Designing a minibinder against a bacterial PC4 domain protein

The target was a Burkholderiaceae protein containing a transcriptional coactivator p15 (PC4) C-terminal domain: MTQASAQSVDDEIDRAGTMIGEIQKNSRERLRITVGQYKGHEYIGIRIWFVGEDGQYRPSRSGVTLKPTLLPQLMQALDRAARAIDPHGAN

The starting design was a 73-residue minibinder: SERIKRAMRPFAEILEDPNASEEEREEAALALAVLLTLNSDGEGGMADIVIEDDPESIREAAREALRIYKASQ

Here is the predicted structure of the unmutated complex.
């Protein structure tokens, strides 16, 4: 069953696509990675989801929605970011 | 979150550097947008950054990411 009710309004929120990965960021937030289509265009979503009082996760405004053609550039940039985050100074 | 904040700085510096190449700016925009997302609280966080693959959209995303970064300093 979908995370959101099958109500029509939730279809617009669920346009974030199919979840392909999720990381628990803290007790109330998850980073969710999705792949899907919106109005005929394929997108990758990277977005914070937060849990409400009812225990259900909902998408937040905090996120990036990008065309898949940008993935090679993003992978290179994230490799650089990972090196900047690494406190070990590994070369 | 402290580590993520430190990782943002080189990308923000690229976006402010008039000598940076367009490719460097594009990569910096993408990285900064993702790092801002990782560092955000979700509720009351940043606005969604939509990045199409045309140069104008990437430049707009860069400006928005830099604005959010500076507001958080």
């Amino acid at each position: 069953m979908t995370q959101a009710s099958a109500q029509s309004v939730d279809d617009e929120i669920d346009r974030a696509g199919t979840m392909i990965g999720e990381i628990q960021k803290n007790s109330r937030e998850r980073l969710r990675i999705t792949v899907g289509q919106y109005k005929g265009h394929e997108y990758i979503g990277i977005r914070i989801w937060f849990v409400g009082e009812d225990g259900q996760y909902r998408p937040s405004r905090s996120g990036v929605t990008l065309k898949p053609t940008l993935l090679p550039q993003l992978m290179q940039a994230l490799d650089r970011a990972a090196r900047a985050i690494d406190p070990h100074g590994a070369n | 979150s402290e580590r993520i904040k430190r990782a943002m700085r080189p990308f923000a510096e690229i976006l402010e550097d008039p000598n940076a190449s367009e490719e460097e700016r594009e990569e910096a925009a993408l990285a900064l947008a993702v790092l801002l997302t990782l560092n955000s609280d979700g509720e009351g966080g940043m606005a969604d950054i939509v990045i199409e693959d045309d140069p104008e959209s990437i430049r707009e995303a860069a400006r928005e990411a830099l604005r959010i970064y500076k507001a958080s300093q």

The site combined a target helix bearing L70, L74, A77, A81 and I85 with neighbouring target strands, including an edge formed by G63 to L66. The binder laid its first two helices against this surface and paired its own strand with that edge through I49 and I51. All structures and binding outcomes here are computed predictions, with no measured affinities behind them. Below, residues belong to the binder unless marked as the target's.

Round 1 tried A7Q/G42P, which left predicted binding about the same and was not kept. In helix 1, glutamine rested against target I85 just as alanine had. The loop proline sat more closely against target E29, I48 and F50, but L35 lost its contact with target A81.

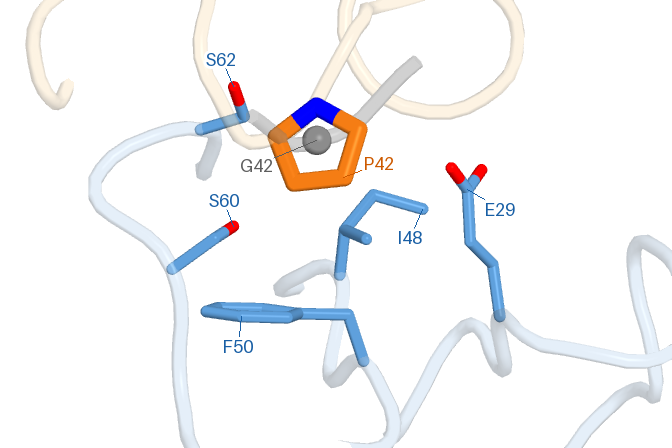
G42P with target E29, I48, F50, S60 and S62, the old residue in gray, the new in orange and the target's in blue. Throughout, dashed lines are the polar contacts of just the one model drawn; a bond that most other predictions lack is treated as absent in the text.

Round 2 made the single edit P10Y, and the result was expected to be a stronger binder. Proline had made no lasting contact, whereas tyrosine reached target A84. An aromatic ring can cover the surface a small alanine leaves open, and removing proline may also have steadied helix 1. This became the best design so far.

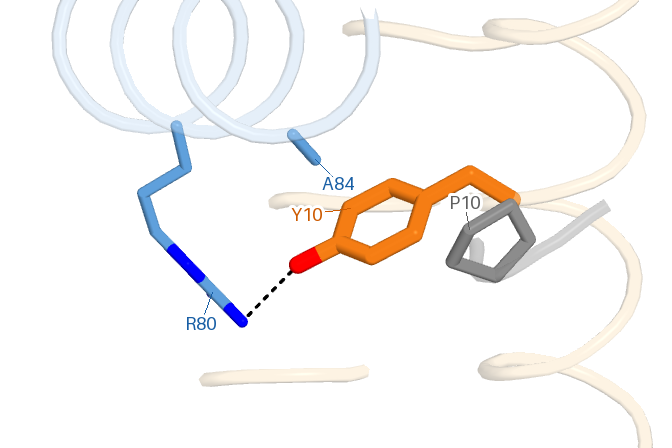
P10Y beside target R80 and A84.

In round 3, A31F/E43N/M46E/E52V was expected to give a much weaker binder and was discarded. The variant could not be placed reliably on the target. Previously, E43 had paired with target R28, M46 had lain against target S62 and G63, and E52 had hydrogen-bonded to target Y43. Phenylalanine at 31 may also have crowded the target helix, but no edit could be singled out.

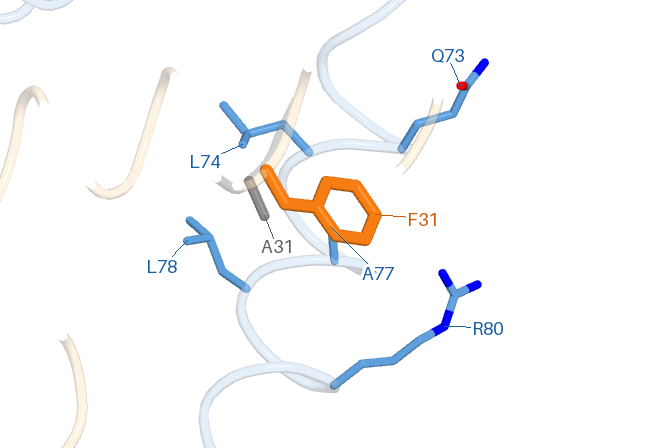
A31F with target Q73, L74, A77, L78 and R80.

Round 4 introduced R3Q/E24K/E26R/V50K, for which much weaker binding was predicted. Position 3 lost its salt bridge to target D86, position 26 lost its hydrogen bond to target Q73, and K24 brought positive charge near target R80. K50 lay against target Y43, where valine had met target T65. Poorer charge matching was a plausible cause, and the edits were dropped.

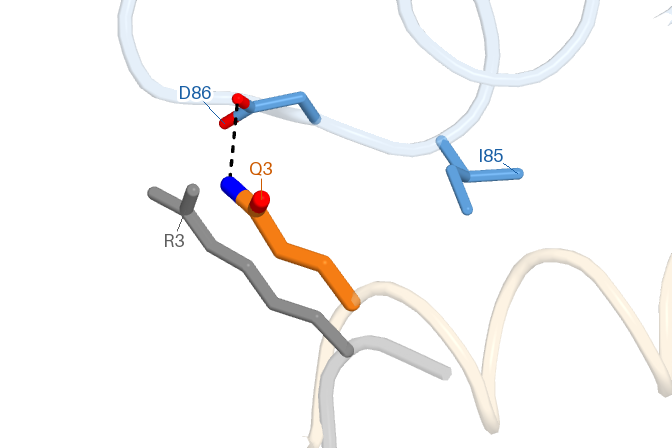
R3Q near target I85 and D86.

E26N/E52Q, in round 5, was expected to make a weaker binder and was set aside. The shorter N26 in helix 2 no longer reached target Q73. In the loop after the strand, Q52 kept the hydrogen bond to target Y43 but stopped packing against it. Either loss, or the removal of negative charge, could have mattered.

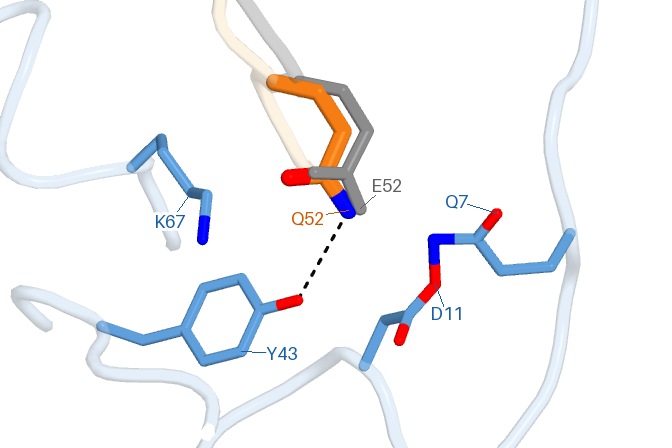
E52Q with target Q7, D11, Y43 and K67.

Round 6 tested F11D/L30Q, and a far weaker binder was expected. F11 had covered target A77 and A81, while aspartate only grazed the latter. L30 had nestled among target L70, Q73 and L74; glutamine hydrogen-bonded to target Q73 but gave up target L74. Polar groups probably suited this largely nonpolar face badly, since burying them strips away their water. Neither edit was kept.

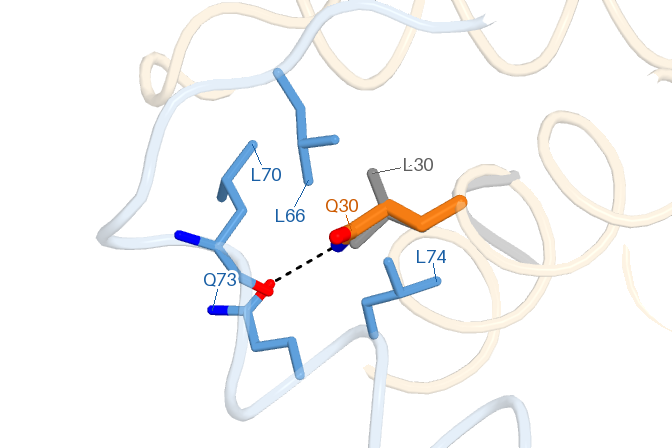
L30Q among target L66, L70, Q73 and L74.

Round 7 combined R3K/L38P/E43Y/I58M, which was predicted to bind more weakly and was rejected. K3 and Y43 lacked the earlier salt bridges to target D86 and R28, respectively. P38 retained the backbone hydrogen bond to target K25 but lost contact with target L31, and proline may have strained the end of helix 2. Closer packing of M58 against target L70 did not rescue the combination.

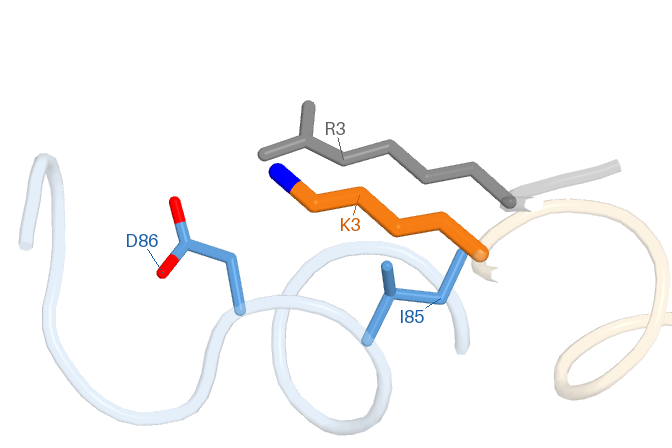
R3K beside target I85 and D86.

Round 8 changed the strand with A47V/D48R, giving a design expected to be a stronger binder. Where alanine had scarcely met the target, V47 contacted target S62 and formed a backbone hydrogen bond with target G63. Position 48 exchanged its salt bridge to target R47 and backbone bond to target R61 for a salt bridge to target D10 and a hydrogen bond to target S8. Valine's preference for strands, the new charge pair, or both may have helped. The pair joined Y10 in the best design so far.

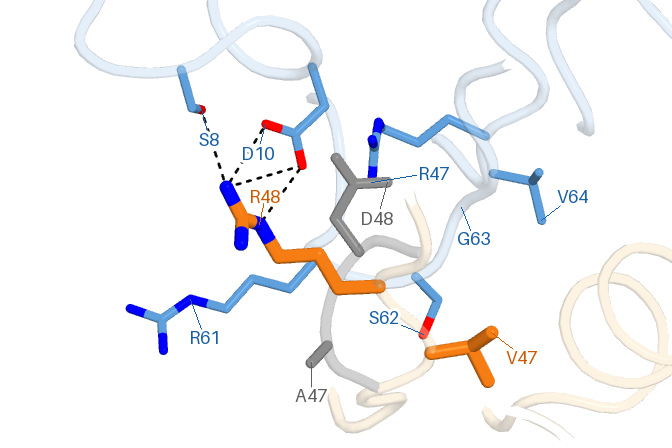
A47V and D48R with target S8, D10, R47, R61, S62, G63 and V64.

With L38I in round 9, expected binding was essentially unchanged. Isoleucine preserved both the backbone hydrogen bond to target K25 and the packing against target L31, as suits a nonpolar side chain of the same size. Leucine stayed.

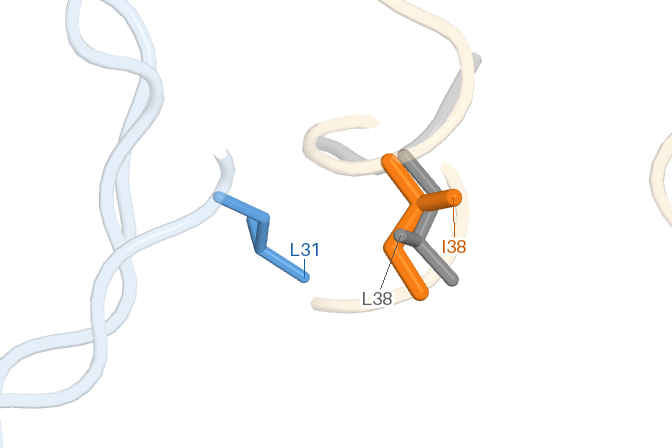
L38I next to target L31.

Round 10 brought V34D/N39Q/D41R/I49L, expected to be a much weaker binder and not carried forward. No dependable model of the complex emerged, so the new contacts were unknown. V34 had rested on target L74, making a buried aspartate a likely liability. N39 and D41 had only brushed the target, while I49 had paired through its backbone with target G63 and T65.

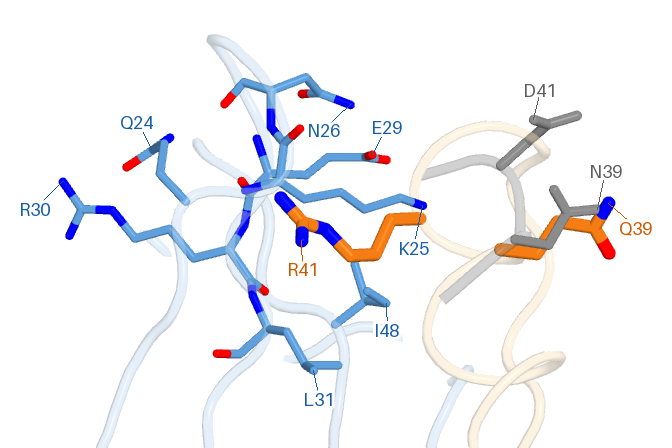
D41R and N39Q, overlaid on the earlier design's pose, with target Q24, K25, N26, E29, R30, L31 and I48.

Round 11 brought A31G/T37V/M46P/V50T, and a stronger binder was expected. In helix 2, V37 kept threonine's contacts with target I48 and G63 and added target S62 and V64; replacing a hydroxyl with a methyl plausibly suited this patch. P46 lay against target R61, giving up methionine's backbone bond to target S62. G31 still only skimmed the target helix, and T50 held target V9 but not target D10. The credit could not be divided, and all four edits entered the best design so far.

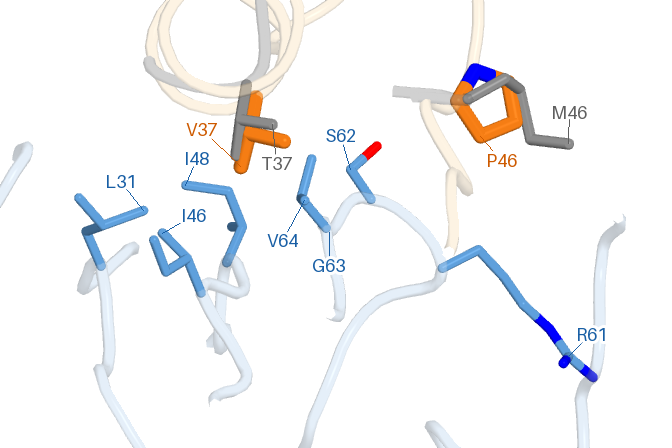
T37V and M46P with target L31, I46, I48, R61, S62, G63 and V64.

In round 12, R3E/A61L was expected to yield a weaker binder and was dropped. Reversing the charge at position 3 removed the salt bridge to target D86. Position 61, in helix 3, had no persistent target contact before or after, although leucine could have disturbed the binder's own packing.

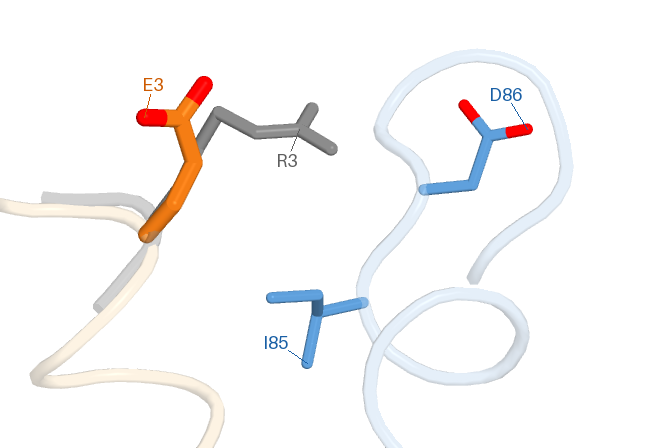
R3E near target I85 and D86.

Round 13 made D53E, with little change in predicted binding. The longer side chain still met target K67 and hydrogen-bonded to target T69, but left target L70. The salt bridge from R3 to target D86 also disappeared, suggesting that this bridge alone was not decisive. Aspartate was retained.

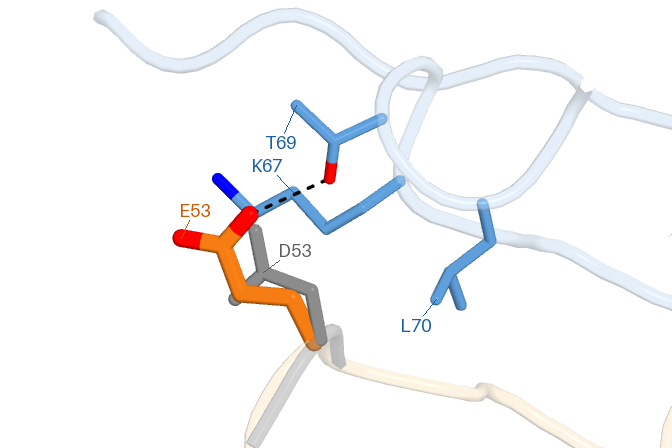
D53E with target K67, T69 and L70.

G31K/L35M/E52G/E60M, in round 14, was expected to be a far weaker binder and was discarded. Its position on the target was uncertain. Lysine put bulk and charge where glycine had lain close to target L74, A77 and L78, which may have left too little room. The edits also replaced L35, which had contacted target L78, and removed the side chain that had bonded to target Y43.

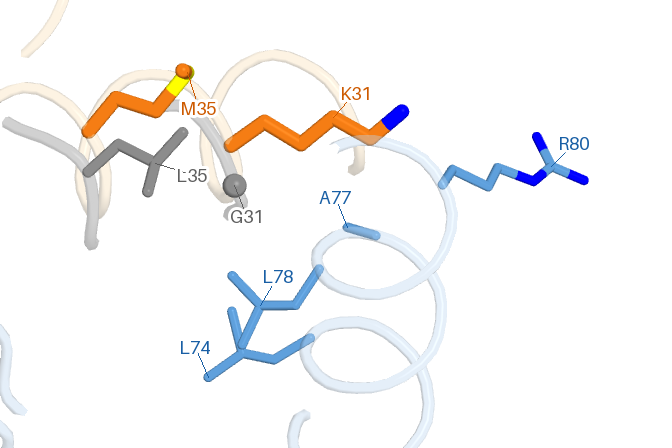
G31K and L35M with target L74, A77, L78 and R80.

Round 15 tried E27Q/I49L, which was predicted to bind about equally well and was not adopted. Q27 kept its contacts with target Q76 and A77, and a hydrogen bond replaced the salt bridge to target R80. L49 preserved the strand pairing and added contact with target V64. Its tolerance here suggested that the trouble in round 10 lay with the other edits.

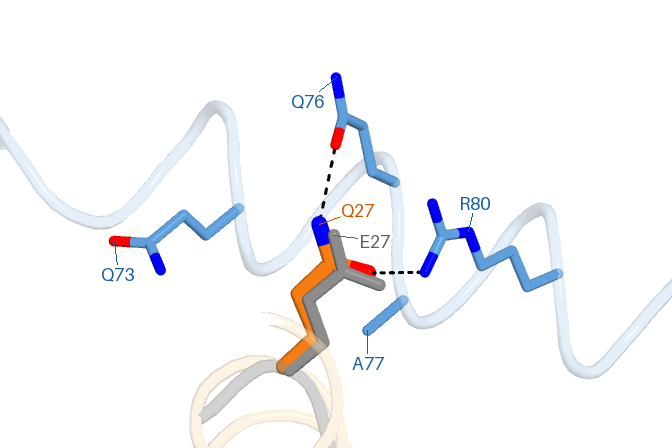
E27Q with target Q73, Q76, A77 and R80.

After A61S in round 16, the design was expected to be neither a stronger nor a weaker binder. Like alanine, the small serine formed no lasting target contact from helix 3. Alanine remained.

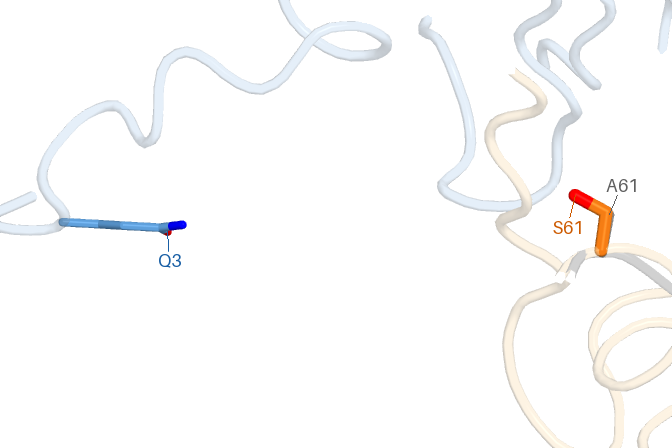
A61S shown with target Q3.

Round 17 tested E60Q, and predicted binding stayed about level. Neither side chain engaged the target consistently, so this charge on helix 3 appeared dispensable. The edit was not kept.

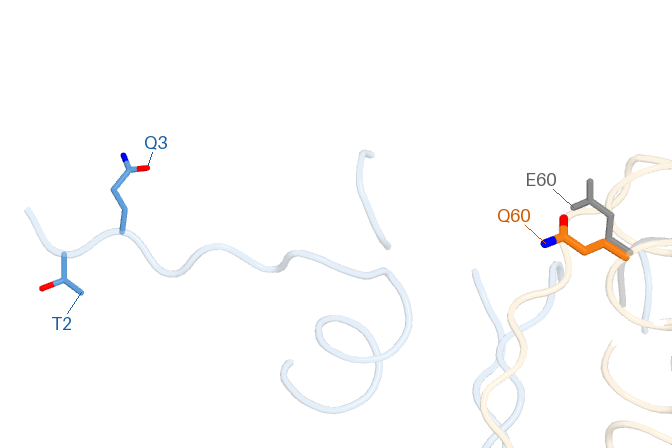
E60Q shown with target T2 and Q3.

Round 18 combined E27D/L30A/V37D/E60P, which was expected to make a much weaker binder and was rejected. The complex could not be modelled with confidence. The edits shortened side chains that had lain along the target helix, put a charge where V37 had met target I48 and V64, and placed proline within helix 3. Any of these could have contributed.

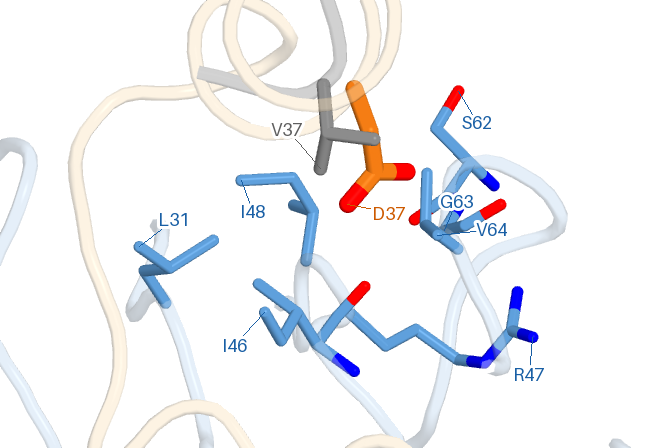
V37D, overlaid on the earlier design's pose, with target L31, I46, R47, I48, S62, G63 and V64.

The best design overall came from round 11 and carried P10Y/A31G/T37V/M46P/A47V/D48R/V50T. It was expected to be a much stronger binder than the starting design, and its interface was modelled with confidence. Its sequence was: SERIKRAMRYFAEILEDPNASEEEREEAALGLAVLLVLNSDGEGGPVRITIEDDPESIREAAREALRIYKASQ

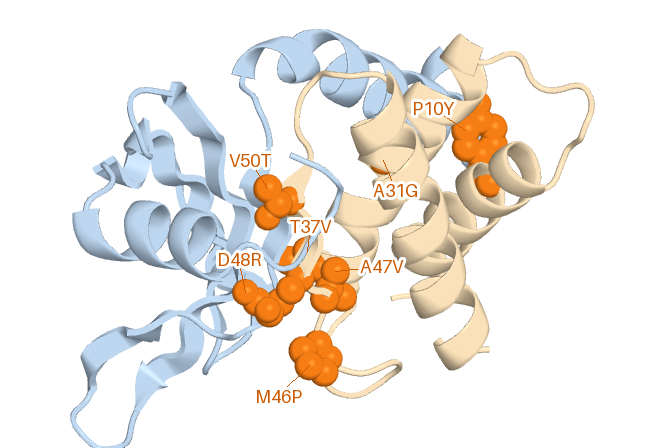
The whole final complex, with the target in pale blue, the binder in pale orange and side chains that differ from the start as orange spheres.

The predictions favored a binder with a nonpolar centre: aromatic Y10 and F11 over the alanines of the target helix, L30, V34 and L35 against its leucines, and V37 against the target strands, with leucine or isoleucine at 38. They also favored a strand with aliphatic residues at 47, 49 and 51, whose backbone paired with target G63, T65 and K67. Around this centre, the preferred design matched R48 and R3 to target D10 and D86, and offered hydrogen bonds from E26, E27, E52 and D53 to target Q73, Q76, Y43 and T69, respectively. Glutamine at 27 and glutamate at 53 were tolerated.

What to avoid was less certain, because every predicted loss involved several edits at once. Taken together, the predictions argued against charged or strongly polar side chains at 11, 30, 34 and 37, bulky ones at 31, proline at 38 or 60, and replacing R3, E26 or E52.